Nanobody mutations at a site on a Holliday junction resolvase

The site on this Holliday junction resolvase posed a mixed chemical problem. A largely helical surface placed small and nonpolar side chains among acidic groups and a few arginines, so a binder had to cover the former while accommodating charges of both signs. All structures and outcomes here were computed with a structure prediction model, and none was tested experimentally.

Target sequence: MANPNKRKGTSWETDVRNYLRGKGCDVEALRQLGSLDEGDMVVRSVDGVRFVIEAKNTKRLEIPRYLNEATTECALYASNRGLENSDVFPIAVVKARGKGVEEGWVVFRLEDFAELLNRK

Starting nanobody: QVQLQESGGGLVQAGGSLRLSCAASGTISSINTIGWYRQAPGKERELVAGIYSDGYTRYADSVKSRFTISRDNAKNTVYLQMNSLKPEDTAVYYCAALTPTSRFTLYWGQGTQVTVSS

This is the structural model for those sequences.
Amino acid sequence: MANPNKRKGTSWETDVRNYLRGKGCDVEALRQLGSLDEGDMVVRSVDGVRFVIEAKNTKRLEIPRYLNEATTECALYASNRGLENSDVFPIAVVKARGKGVEEGWVVFRLEDFAELLNRK
Amino acid sequence: QVQLQESGGGLVQAGGSLRLSCAASGTISSINTIGWYRQAPGKERELVAGIYSDGYTRYADSVKSRFTISRDNAKNTVYLQMNSLKPEDTAVYYCAALTPTSRFTLYWGQGTQVTVSS
């Protein structure tokens, strides 16, 4: 037992952010103060579409609650910046228990996914 | 669509209580989330409490155990019971509702002032 950095792992949010940045994605960490509840981070596609991410690592999968939270946060994010709803998409990024960060799940509501597919 | 009317703000001494009300026009079942936000002078607006259509509630850490959000479907009204008020709770309190219109649409009330004196 000689490694002074043998501490608990990084948070799921940090793992997601680092993974996406390591893949070359344009990721902005959102403010960690409680004054704005705008989600954990924003990822921008090359087309300028913004994905407002709520990162979830919980014992029980509660997908409807995760998506309700993500949608609420995305709406506040867009409202605070005067963005059009067509330019922002709420997603939840959920830890798959016992798997690496790359096996995490990206969860959309079907309506948001359909809007994304029809975007141009 | 959704219109929100807030009431119940005012001046109160530290340690006191207030109950804010937010009356929503339209059907409560078409609202995904309704919640309370606050903005103190020179600060950004922050979440205080939210209640989802399934009854799940969420609170800011700074108000947990002191504030309770509740809903009365018969009156289409959401309440924020604020107990053990502190000067730091001084702010304009806004009611907000999130609907599924256009994937999501956020509606805001006009705000009600809460002032907590020491």

Numbering runs sequentially along each chain, without an antibody scheme. Mutations were made in the nanobody, and the residues they touched belong to the target. Each design was compared with the parent sequence, the best found up to that point.

1. T to Y at position 33 (CDR1) was combined with R to Y at position 103 (CDR3). Binder T33 had hydrogen-bonded to T72, while R103 had formed a salt bridge with D112, bonded to the N85 and V88 backbone and touched F89, R109, E111 and E115. The design came out behind in the prediction. Y33 merely rested on T72, and Y103 on N85 and E111, so lost polar bonds were a likely cause.

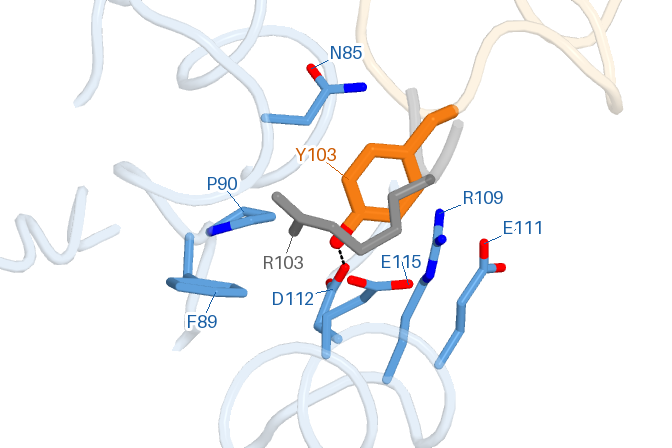
R to Y at position 103 near target N85, E111 and D112, with the old side chain gray, the new one orange and target residues blue. Throughout, dashed lines are the polar contacts of just the one model drawn; the description keeps to bonds found in a majority of the models.

2. The mutations were S to D at position 53 (CDR2), P to L at position 100 and F to Y at position 104 (both CDR3). Binder S53 had lacked a steady partner, P100 had grazed E111, and F104 had lain against T71, C74, A75, N85, V88 and P90. This design scored above the parent sequence and replaced it. D53 hydrogen-bonded to N68, L100 leaned on R109, and Y104 added a bond to the V88 backbone, presumably through its hydroxyl. Any of these could have helped.

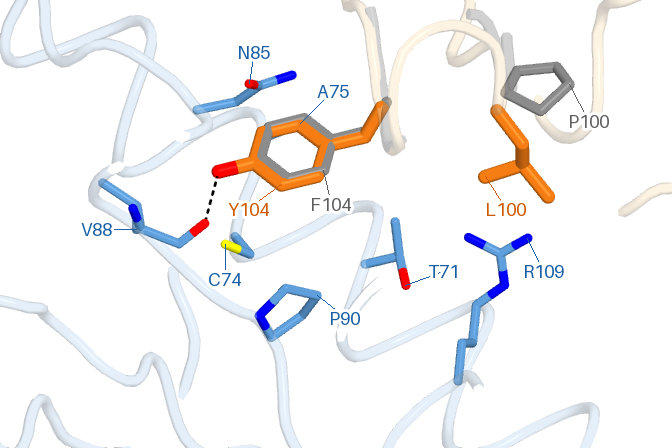
F to Y at position 104 and P to L at position 100, with target T71, V88, P90 and R109.

3. Y to W at position 104 replaced the ring that filled this pocket and bonded to V88. The modelled interaction was about as strong, and tyrosine stayed. W104 gave up that bond but reached A78, suggesting room for a larger aromatic.

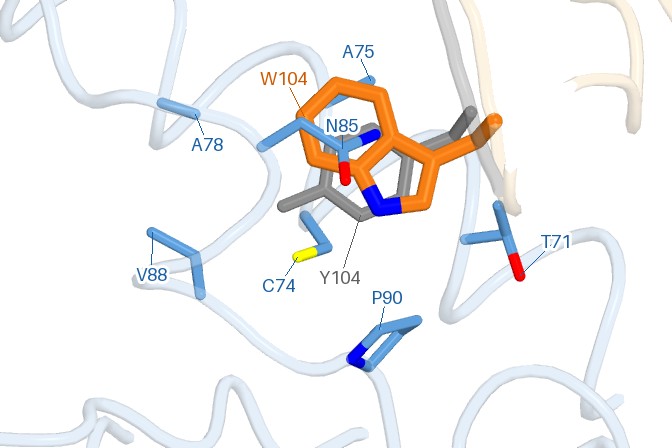
Y to W at position 104, among target C74, A78, V88 and P90.

4. R to K at position 58 (CDR2) accompanied L to V at position 98 (CDR3). In the parent sequence, R58 had touched E69 and paired with E73, and L98 had covered T71 and T72. The design was superior by the score, and both mutations were kept. K58 bridged D37 and E73, V98 sat on T72 and A75, and binder T33 settled against T72. The smaller residues may have fitted the helix more closely, though their effects were not separated.

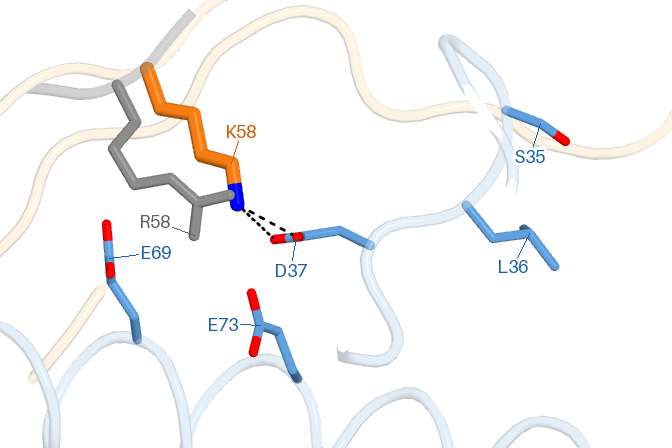
R to K at position 58, facing target D37, E69 and E73.

5. D to S at position 53, Y to E at position 56 (CDR2) and V to I at position 98 were tested together. The old residues had contacted N68, R65, and T72 with A75, respectively. The modelled interaction got weaker. I98 kept the same partners, but S53 and E56 scarcely reached theirs, which pointed to lost CDR2 contacts. Despite its opposite charge, E56 formed no salt bridge with R65.

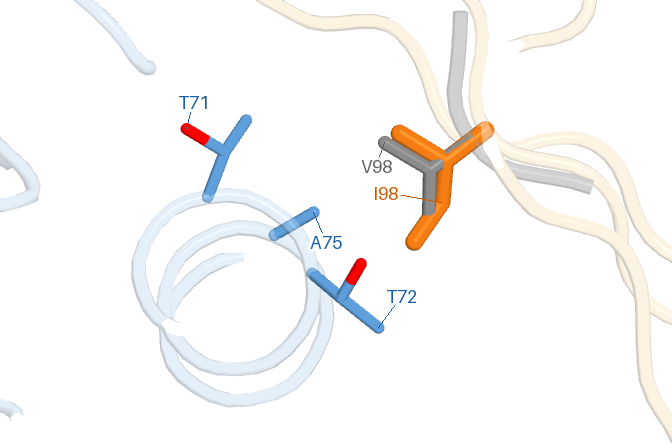
V to I at position 98, beside target T71, T72 and A75.

6. D to L at position 54 (CDR2) removed the partner in a salt bridge with R65. The design scored level with the parent sequence and was not adopted. L54 lay against P64, and binder N32 and Y56 gained hydrogen bonds, perhaps offsetting the lost charge pair.

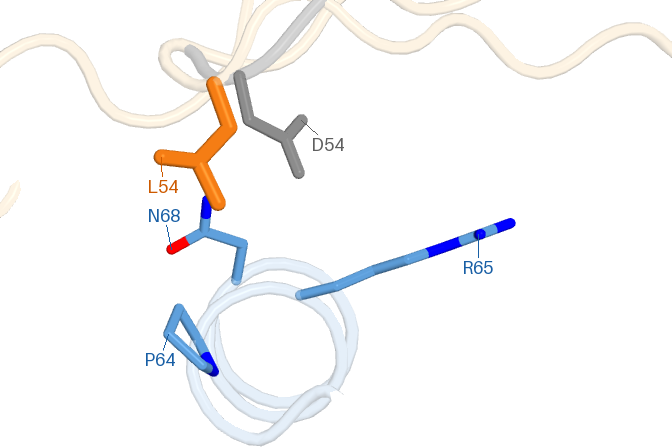
D to L at position 54, near target P64, R65 and N68.

7. R to K at position 103 was paired with Y to F at position 104, altering the residues bonded to D112 and the V88 backbone, respectively. The pair was inferior by the score. K103 formed its salt bridge with E115 instead, F104 lacked the hydroxyl for V88, and binder L100 left R109. Preserving charge and ring shape was apparently not enough.

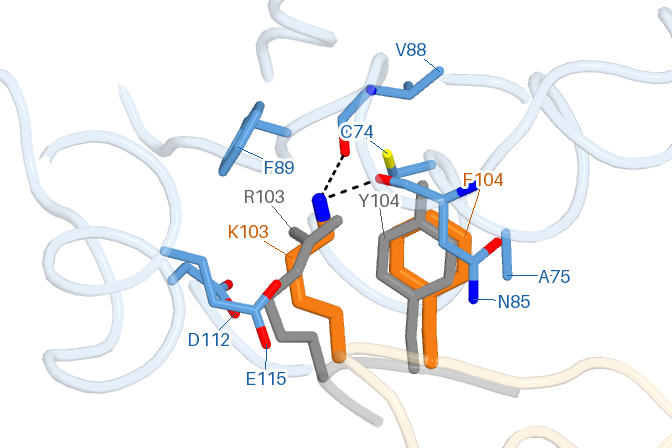
R to K at position 103 and Y to F at position 104, with target V88, D112 and E115.

8. N to I at position 32 (CDR1) changed a residue resting on N68. The design came out ahead in the prediction and became the parent sequence. I32 spanned N68 and T71, and binder K58 gained a salt bridge with E69. The branched nonpolar side chain probably covered this stretch of helix better than the amide had.

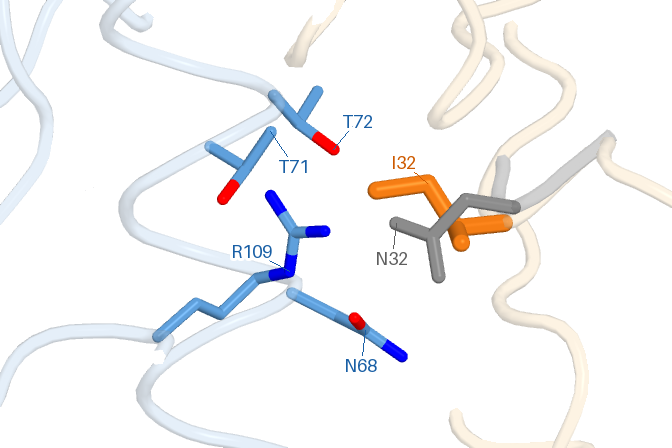
N to I at position 32, next to target N68, T71 and T72.

9. T to V at position 33, D to W at position 54 and R to W at position 103 replaced residues bonded to T72, R65 and D112, respectively. The result scored below the parent sequence. V33 still touched T72, W54 spread over R65, N68 and E69, and W103 met N85 and E115. All three lost their polar bonds, as did binder D53, and added bulk seemingly failed to compensate.

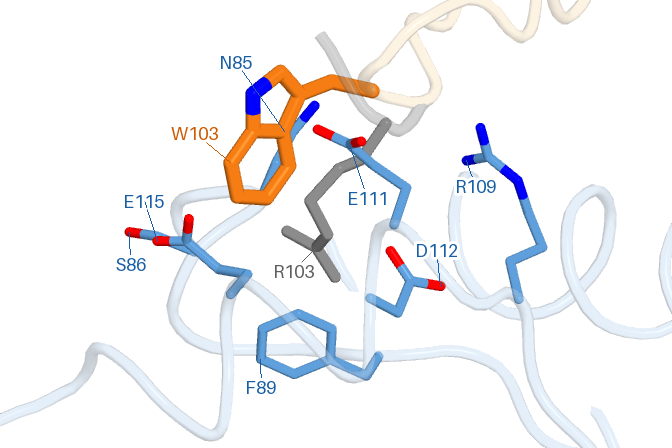
R to W at position 103, with target N85, D112 and E115.

10. S to M at position 102 (CDR3) altered a residue whose backbone bonded to N85. The prediction was essentially unchanged, and serine remained. M102 made the same bond and nothing more, so the side chain probably mattered little.

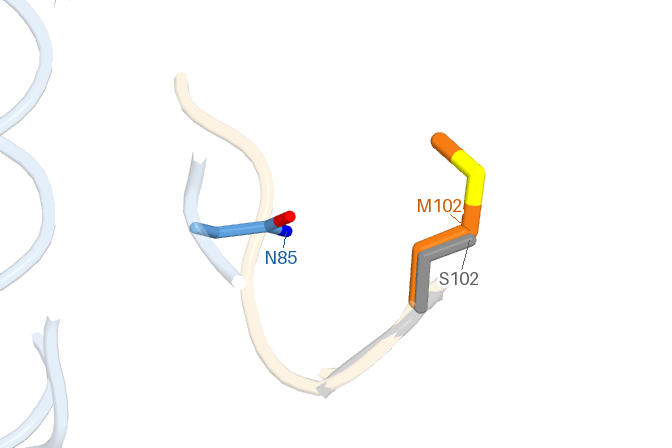
S to M at position 102, beside target N85.

11. T to I at position 33 and R to K at position 103 changed the binder's partners for T72 and D112. Here the modelled interaction weakened. I33 touched T72 without a hydrogen bond, K103 again paired with E115, and binder Y104 lost its bond to V88. Either mutation could have been responsible.

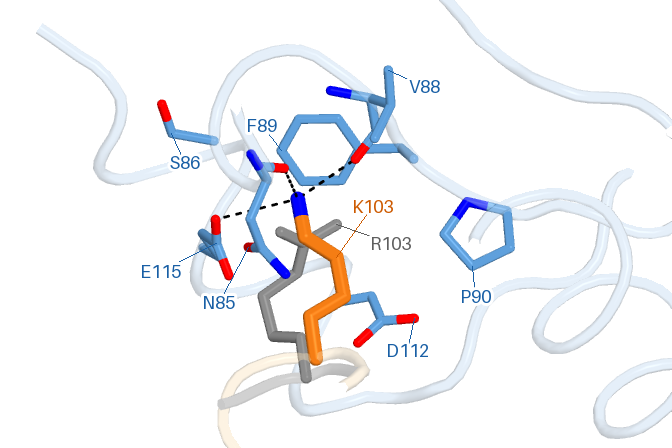
R to K at position 103, among target V88, F89, D112 and E115.

12. The mutations were D to G at position 54, L to P at position 100 and R to H at position 103, whose old residues had met R65, R109 and D112, respectively. The prediction placed this design behind. G54 had no lasting contact, P100 still touched R109, and H103 kept the N85 and V88 backbone bonds but held D112 by a hydrogen bond alone. Binder K58 also lost E69, so fewer salt bridges offered a plausible explanation.

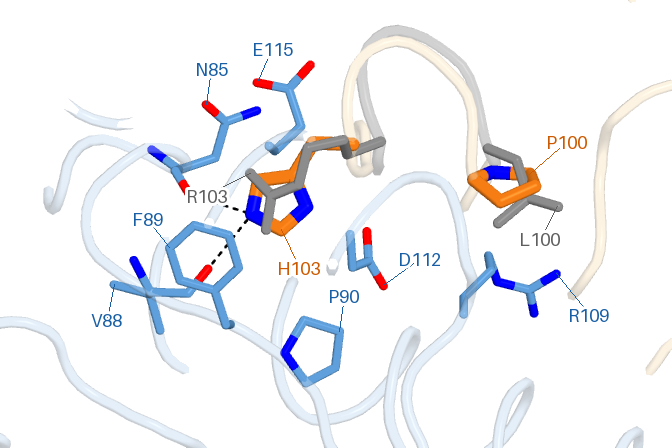
R to H at position 103 and L to P at position 100, with target N85, R109 and D112.

13. Y to V at position 52 and Y to F at position 56 changed two CDR2 rings, the first lying on N68 and E69 and the second on R65. The design scored about even and was not kept. V52 only brushed the helix, while F56 covered R65 and E69, possibly making up the difference.

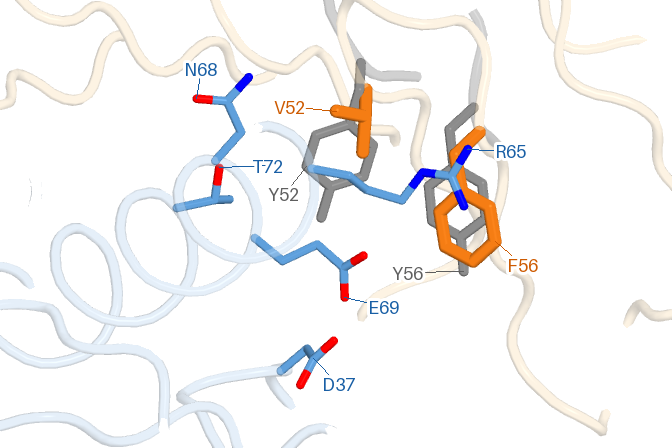
Y to V at position 52 and Y to F at position 56, near target R65, N68 and E69.

14. Y to R at position 52 again replaced the ring over N68 and E69. The design proved inferior by the score. R52 paired with E69 but came close to the like-charged R65, and binder K58 lost its bridges to E69 and E73. Repulsion and competition for the acidic groups probably outweighed the new pair.

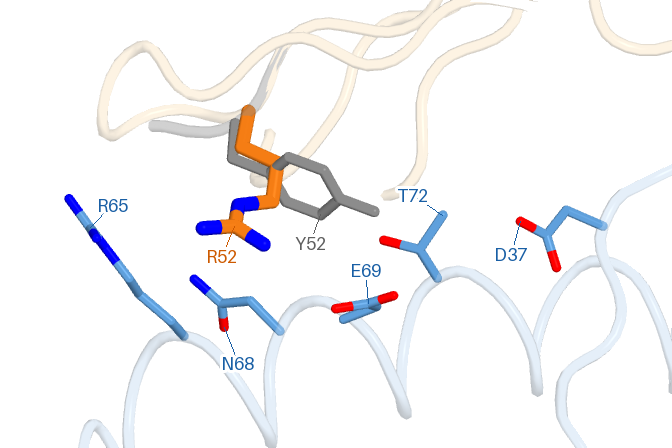
Y to R at position 52, with target R65, N68 and E69.

15. V to T at position 98 was combined with Y to N at position 104. Binder V98 had covered T72 and A75, and Y104 had filled the pocket around C74 and P90. The modelled interaction got much weaker. The nanobody shifted on the target, T98 retained only T72, and N104 moved toward S79, L83 and E84. Losing the ring probably removed an anchor, although the second mutation may have contributed.

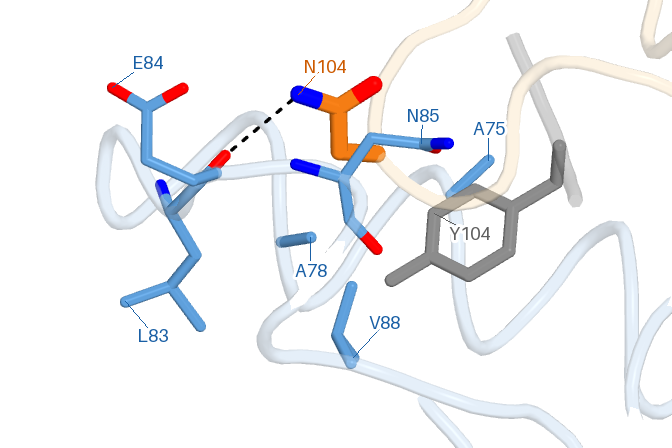
Y to N at position 104, with the old binder laid onto the new pose, near target L83, E84 and N85.

16. D to K at position 53, R to L at position 103 and Y to G at position 104 replaced the residues that engaged N68, D112 and the pocket, respectively. The design scored far below the parent sequence. K53 found no stable partner, L103 touched N85, F89 and D112 without polar bonds, and G104 left the pocket nearly empty. The combined losses in CDR3 were the likeliest cause.

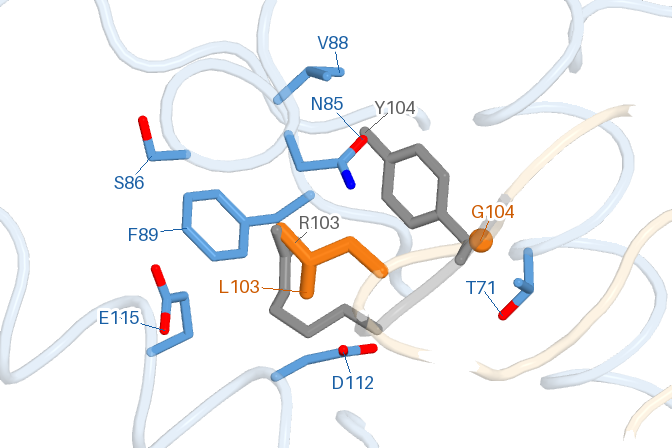
R to L at position 103 and Y to G at position 104, with target T71, N85, F89 and D112.

17. Y to Q at position 52 substituted an amide for the ring on N68 and E69. It came out neither ahead nor behind in the prediction, and tyrosine was retained. Q52 hydrogen-bonded to N68 and the R65 backbone, apparently a fair exchange for the ring's contacts.

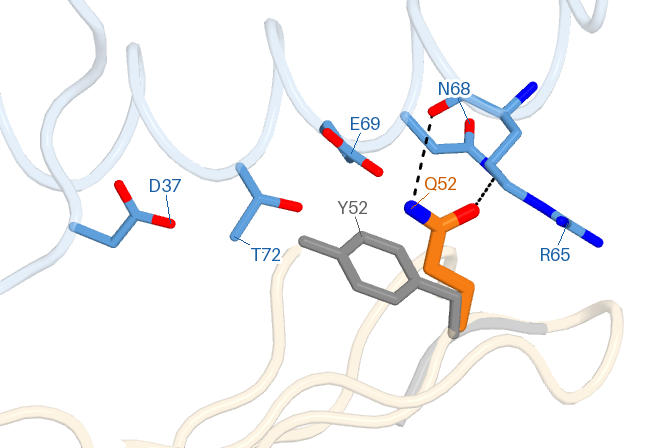
Y to Q at position 52, near target R65, N68 and E69.

Design 8 was the best overall, scoring far above the starting nanobody with a confidently predicted interface. It carried the mutations to I32, D53, K58, V98, L100 and Y104.

Final sequence: QVQLQESGGGLVQAGGSLRLSCAASGTISSIITIGWYRQAPGKERELVAGIYDDGYTKYADSVKSRFTISRDNAKNTVYLQMNSLKPEDTAVYYCAAVTLTSRYTLYWGQGTQVTVSS

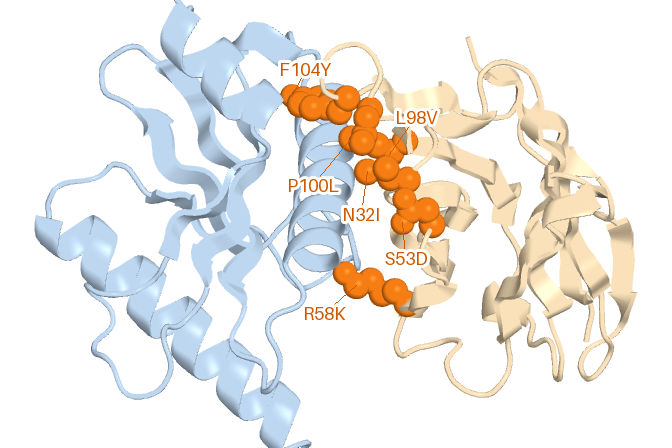
The final complex, with the target pale blue, the binder pale orange and side chains that differ from the start as orange spheres.

The predictions favored a binder anchored by CDR3. Position 104 called for an aromatic, tyrosine or tryptophan, in the pocket formed by target T71, C74, A75, N85 and P90. Position 103 did best as arginine, reaching target D112 and the N85 and V88 backbone. Every design that replaced it fell behind, although each carried other mutations.

Along the target helix, the predictions favored isoleucine at binder position 32, the clearest single gain, and threonine at 33, which was only ever replaced together with R103. Aspartate at 53 facing target N68, lysine at 58 facing the acidic cluster, valine at 98 and leucine at 100 were favored only as members of groups. Binder positions 54 and 102 tolerated change, and 52 accepted the uncharged residues tried. The predictions argued against a positive charge at 52 beside target R65, against trading the polar bonds at 33 and 103 for bulk, and most strongly against designs with a small residue at 104.